Researcher: The target is a HIT domain-containing protein from Kribbella.

Target sequence: MPALDPCPFCTRIAEPSELPRSATAAVVADAYPRTPGHLLVVPLSHVGDYFAVPPNVKAEMWALVDSARSHLLANYRPDGWTVRINIGDVAGQTVDHAHIHVVPHYTSRTGNTPDENTPEETCVRSG

Starting minibinder sequence: MRIYLFPKKGGSYNIVIPFPENGKEFDEEFEEIFEEEIEELIKNDEDFVDEIDVEEFLEIMNILA

The two are predicted to dock like this:
């Protein structure tokens, strides 16, 4: 049987994590964060098209967006954030596993950017 | 609440929702960051953005149980 490249989100979902998780969906860190703390909300099942995700899974994903926001507020001091979903190759979806971006933003007027390598709730005191 | 829909070819699209942090107003600097994000998504003459309301968003994204 031919070898298949593993889905990076399926691989990451299978690893232990301190980030929020539900029965059907999980929060994971973006491997190429746009800003410090950039998170993704993904279904646990490998479904490439958001519109093919079952409605109960969609509901849990969007509830996890709020959990991801709470994580960001506790560990990063964002001044705002954007929620973004790219559906389809033409729209820039690069991983064929549905995902919602939760991207924190920081302005110079607040002056604080947390250390992006040590999120509080997942920190096993790096040292 | 501001919800932006970006239709793309072949039934693809983006949705972007900017949020101020808990009750803060968007300041000028945050608006500039968000405007740059919008400009990244409008790359061709055929690209455009449409602002939708919450009810339309919920129906399109099939969020309600």

Modeller: Every structure and outcome here is computed, and no affinity is measured.

Researcher: The binder's V16, I33 and N62 rest against target R84, H105 and K58, respectively. Is V16T's polar swap tolerated alongside two others? Rate V16->T/I33->F/N62->D as positive, negative or null for affinity.

Modeller: Strongly negative, in the prediction. No reliable bound structure emerges, so the contacts cannot explain it and no single mutation can be blamed. The starting design stays the baseline.

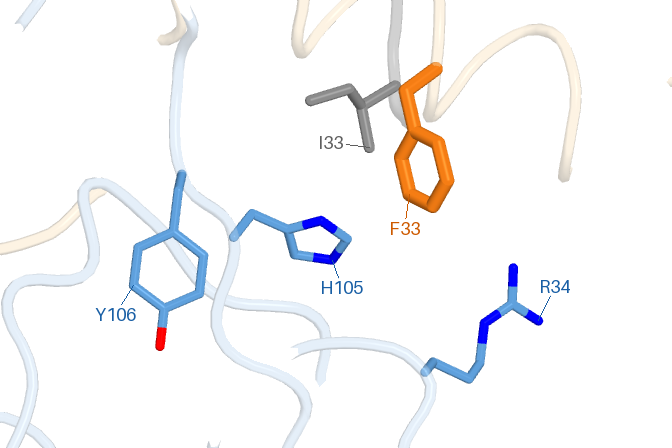
Binder mutation I33->F near target R34, H105 and Y106, with the old side chain gray, the new one orange and target residues blue. Here and below, any dashes link polar atoms that lie close in one sampled model; the text follows the consensus of the predictions, so the two can differ.

Researcher: Binder I15 pairs its backbone with target I85 and packs against it, while V16 and L41 touch target R84. True or false: I15->V/V16->I/L41->N strengthens binding.

Modeller: False; predicted binding gets weaker. V15 and I16 keep those contacts, and binder K8 and M61 reach target V90 and I87, but N41 has no steady partner. That lost packing may be the cost.

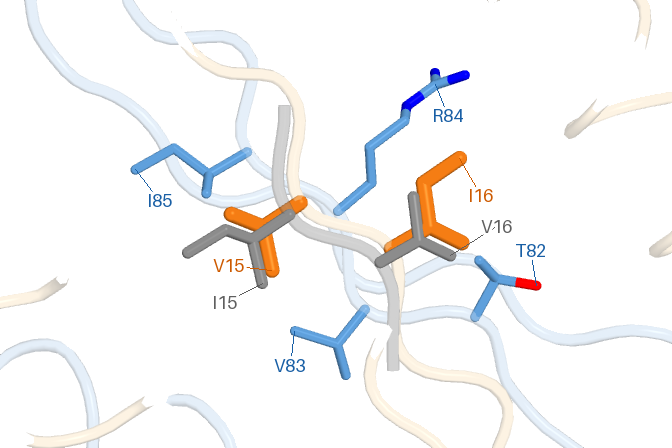
I15->V and V16->I beside target V83, R84 and I85.

Researcher: P18, in the binder's second strand, grazes target W81 and T82. How does P18->S alter recognition?

Modeller: Predicted recognition improves, making this the baseline. Serine only brushes W81, but binder I17 now packs against target W62 and V83, and F19 trades V83 for R69. Proline constrains the backbone, so removing it probably lets the strand seat its neighbours better.

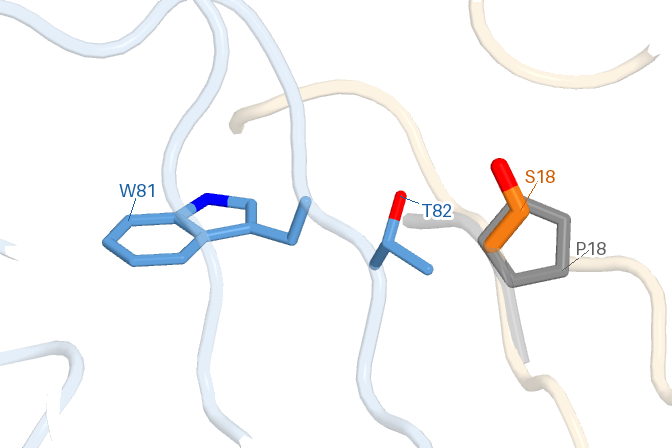
P18->S near target W81 and T82.

Researcher: Binder S12 hydrogen-bonds to target I87's backbone, K24 forms a salt bridge with target D79, and I63 touches target W62. Is S12->T/K24->L/I63->L enhancing, neutral or detrimental?

Modeller: Neutral, as modelled, so the baseline stays. T12 packs against target I87 and G88, L24 merely rests on D79, and L63 adds target K58. Extra packing may offset the two lost polar interactions.

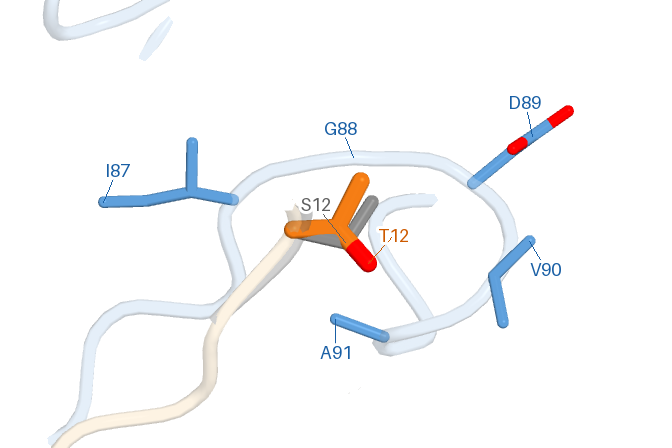
S12->T near target I87, G88 and A91.

Researcher: Would I63->L alone, at that contact with target W62, strengthen the grip?

Modeller: Yes, it strengthens predicted binding and joins the baseline. Leucine branches farther from the backbone, which may let it touch both W62 and target K58. The other two mutations in the previous variant apparently cancelled this benefit.

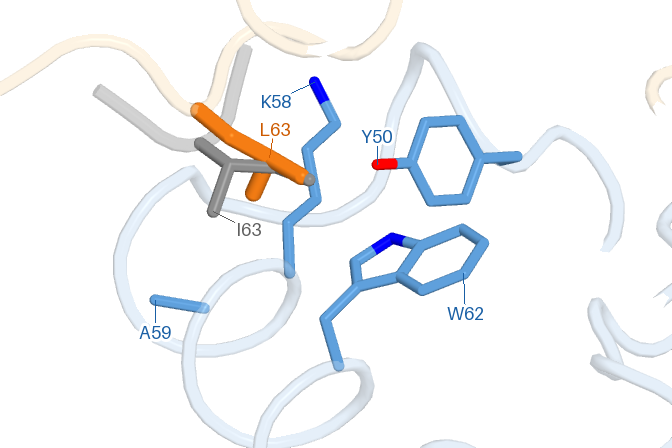
I63->L beside target K58 and W62.

Researcher: L41, in the binder's first helix, lies against target R84. What does L41->N do by itself?

Modeller: It is expected to weaken binding. Asparagine gives up R84 and only skims target N86. Arginine has a nonpolar stem, which leucine probably covers better than a small polar amide can.

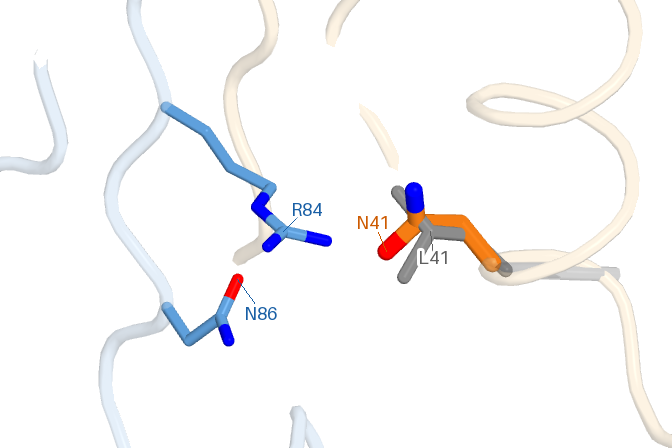
L41->N near target R84 and N86.

Researcher: Binder F19 packs against target R69 and W81 and pairs its backbone with W81. How do you rate F19->I for affinity?

Modeller: Negative, most likely, by the prediction. Isoleucine keeps both interactions with W81 but loses R69. The aromatic ring seems to provide the reach to span both residues.

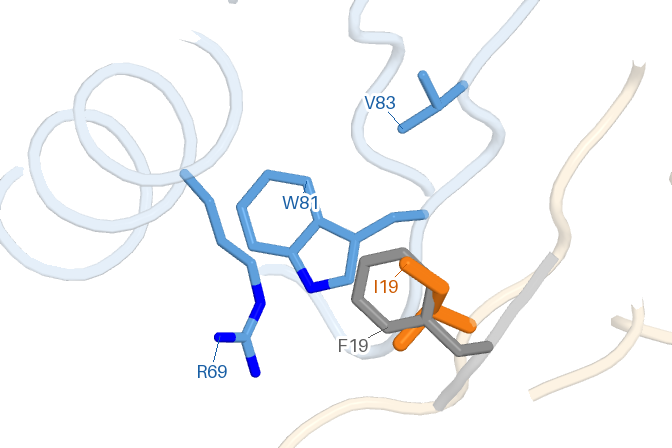
F19->I near target R69, W81 and V83.

Researcher: K24, in a binder loop, makes the salt bridge to target D79. True or false: K24->R strengthens binding.

Modeller: False; computed binding is essentially unchanged, and the baseline keeps lysine. Arginine forms the same bridge, so either positive side chain appears to serve.

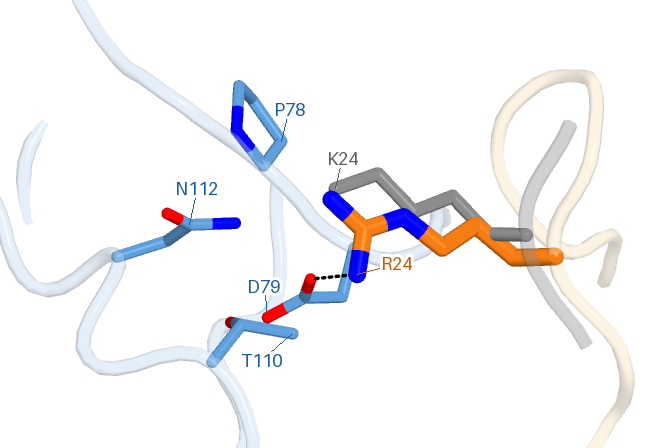
K24->R near target P78 and D79.

Researcher: Binder I17 packs against target W62 and V83, F19 against R69 and W81, and L41 against R84. How does I17->V/F19->I/L41->N alter recognition?

Modeller: Modelled recognition worsens sharply. The backbone pairing survives, but V17 loses both packing partners and I19 loses R69. N41 hydrogen-bonds to R84 this time, evidently without making up for the reduced nonpolar contact.

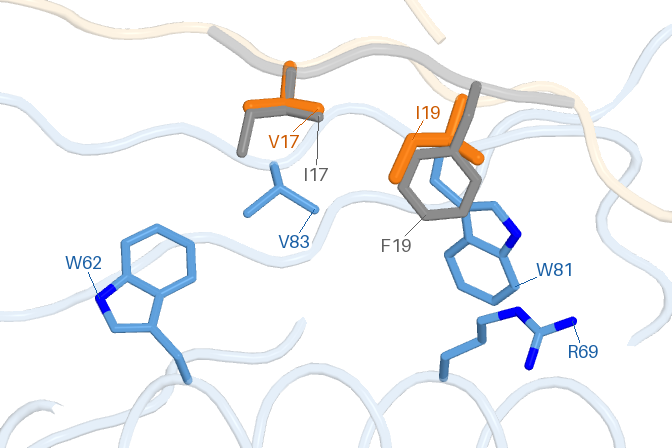
I17->V and F19->I near target W62, R69, W81 and V83.

Researcher: Binder N14 hydrogen-bonds to target N86 and the backbone of A91, and also packs against A91. How would you classify N14->Q?

Modeller: Detrimental, according to the prediction. Glutamine retains all of those contacts, although binder E40 loses a salt bridge to target R84. The longer side chain may disturb the surroundings, but the cause is uncertain.

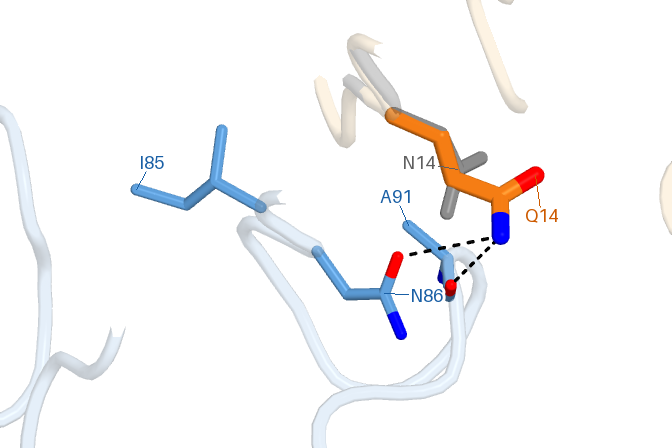
N14->Q beside target N86 and A91.

Researcher: Binder I15 pairs with and packs against target I85. Would I15->V alone strengthen the grip?

Modeller: No, predicted binding stays roughly where it was, and so does the baseline. Valine keeps both interactions, though binder M61 loses touch with I85. Both side chains are branched at the beta carbon and favor strands, which may explain the tolerance.

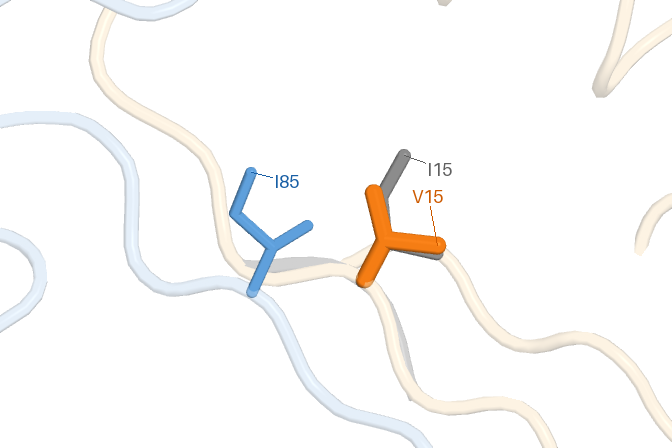
I15->V beside target I85.

Researcher: Binder P20 grazes target D79, G80 and W81, while I15 contacts target I85 and K24 bridges to D79. What does I15->V/P20->L/K24->R do?

Modeller: It strengthens predicted binding, and all three mutations enter the baseline. V15 and R24 preserve their contacts, L20 only brushes D79 and G80, and binder E29 stops packing against target S108. The contacts don't explain the gain. Since the other two mutations are neutral singly, removing another strand proline is a plausible cause, but P20->L is not isolated.

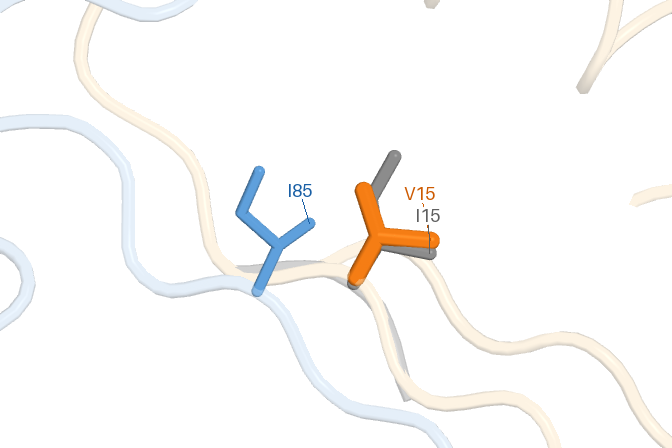
I15->V, one of the three mutations, beside target I85.

Researcher: In this baseline, I17 packs against target W62 and pairs its backbone with target V83. Is I17->V positive, negative or null?

Modeller: Strongly negative, the prediction says, with no trustworthy bound structure. Valine is just one carbon smaller, but its loss of packing in the earlier combination suggests it is too short to reach W62.

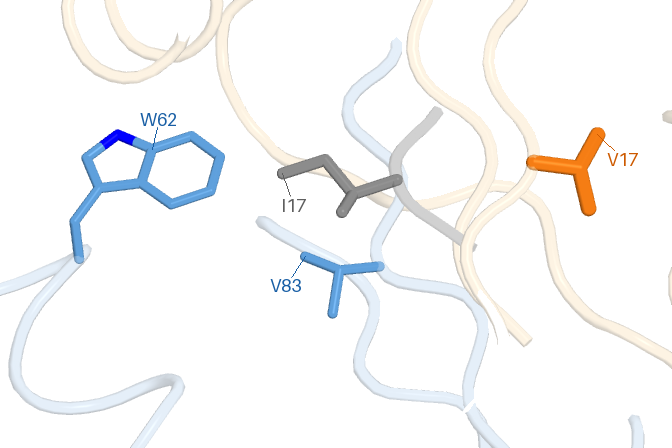
I17->V near target W62 and V83, with the variant laid onto the earlier design's pose.

Researcher: F57, in the binder's second helix, also touches target W62. True or false: F57->L strengthens binding.

Modeller: False; binding is predicted to weaken. Leucine makes no lasting contact with the target. It is still hydrophobic, but probably lacks the ring's length and flat surface for meeting tryptophan.

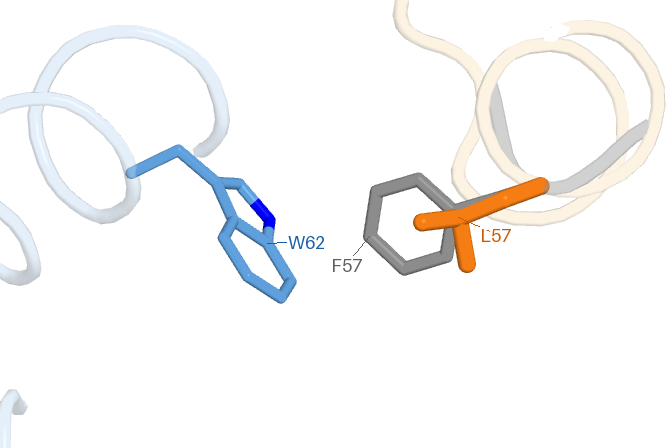
F57->L near target W62.

Researcher: Binder I17 touches target W62, F19 touches target R69 and W81, and E36 has no steady partner. How does I17->V/F19->I/E36->R alter recognition?

Modeller: Predicted recognition becomes far worse. The W62 and R69 contacts disappear, and R36 finds no partner either. Binder E37 gains a salt bridge to target R34, and N62 a hydrogen bond to target K58, but these seem poor substitutes for the strand's packing.

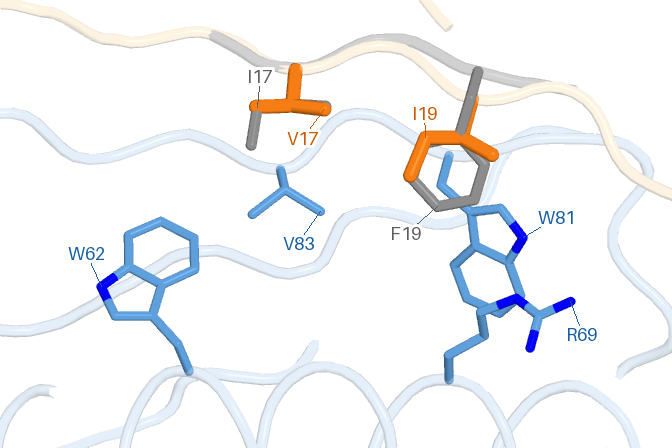
I17->V and F19->I near target W62, R69, W81 and V83.

Researcher: F19 still spans target R69 and W81. How would you classify F19->I alone on the current baseline?

Modeller: Strongly detrimental in the model, more so than on the earlier baseline. Again W81 is retained and R69 lost, which supports a need for the ring, though it doesn't explain the larger penalty.

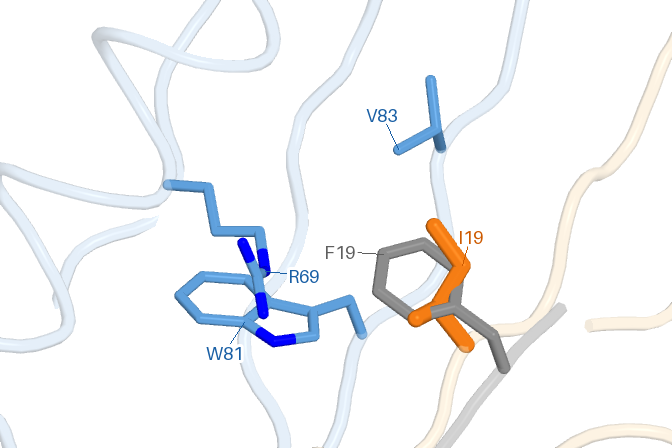
F19->I near target R69, W81 and V83.

Researcher: Back at the binder's F57, against target W62, would F57->V strengthen the grip?

Modeller: No, the predicted grip weakens greatly. Valine has no stable target contact, and the interface rearranges. Binder V15 stops packing against target I85 and F19 leaves target R69. Binder S18 takes over E37's hydrogen bond to target T82, while E37 meets target R84 and H105. Valine is smaller than leucine and less suited to helices, which may explain its greater cost.

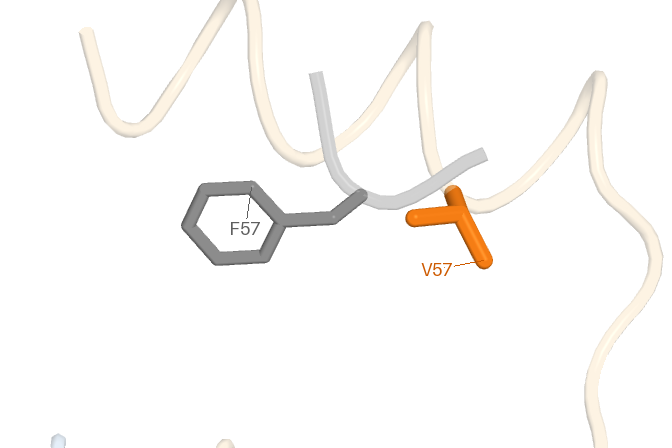
F57->V, with the old binder laid onto the new pose and no target residue close enough to draw.

Researcher: Binder I17 touches target W62, and E40 forms salt bridges with target R34 and R84. E21 bridges to target R69, hydrogen-bonds to D79 and W81, and packs against both and L73. What does I17->R/E21->T/E40->R do?

Modeller: It severely weakens predicted binding, leaving no dependable complex to inspect. Putting charge into a nonpolar contact, removing an acid and facing arginines with arginine could each hurt, but their shares cannot be separated.

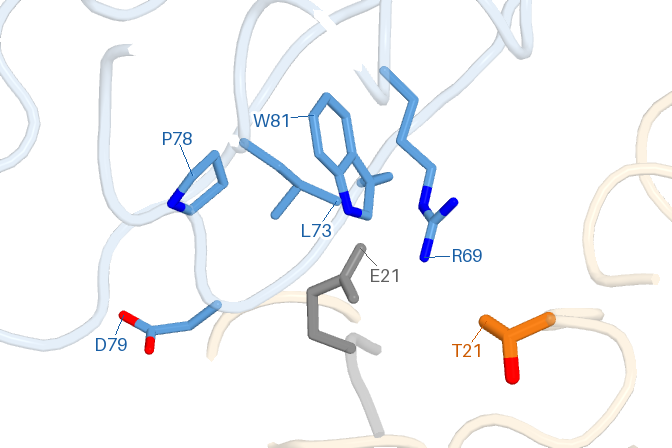
E21->T near target R69, L73, D79 and W81, with the variant laid onto the earlier design's pose.

Researcher: Binder N14 still hydrogen-bonds to target N86 and A91. How do you rate N14->M?

Modeller: Negative, as computed. Methionine packs against target R84, N86 and A91 but makes neither hydrogen bond. Glutamine keeps those bonds and also fares worse, so asparagine's short length probably matters along with its polarity.

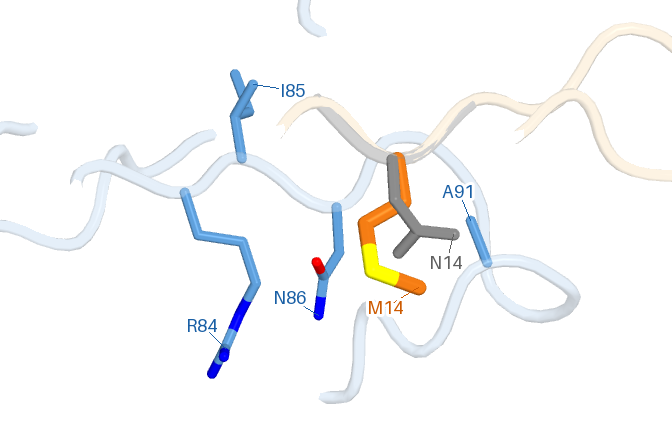
N14->M near target R84, N86 and A91.

Researcher: Which design is best overall?

Modeller: The baseline carrying I15->V/P18->S/P20->L/K24->R/I63->L. Its interface is confidently modelled, and it is predicted to bind far better than the start.

Final sequence: MRIYLFPKKGGSYNVVISFLENGREFDEEFEEIFEEEIEELIKNDEDFVDEIDVEEFLEIMNLLA

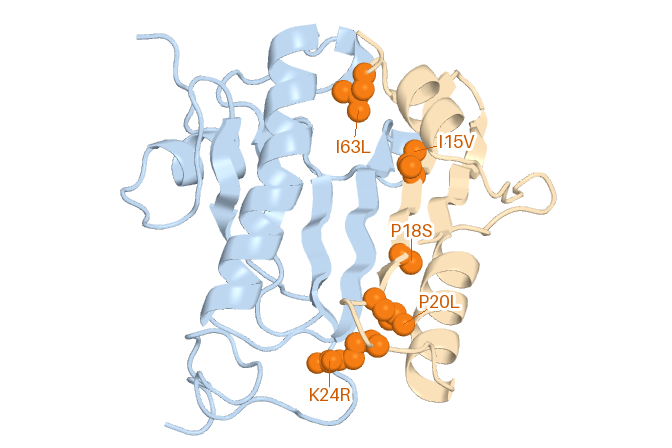
The final complex, with the target pale blue, the binder pale orange and side chains that differ from the start as orange spheres.

Researcher: What does this target want from a binder?

Modeller: The predictions favor a binder strand paired with the target backbone at W81, V83, I85 and I87, without proline at position 18 and perhaps 20. Along that strand they favor a short amide at 14, isoleucine or valine at 15, isoleucine at 17 and an aromatic ring at 19.

Target W62 is best met by the binder's I17, F57 and L63 together, and target R84 by nonpolar L41. Binder E21 and E40 complement target arginines, and lysine or arginine at 24 complements target D79, although the individual value of those bridges is not established. The mutations to avoid are those that shrink 17, 19 or 57, lengthen 14, or put a small polar residue at 41.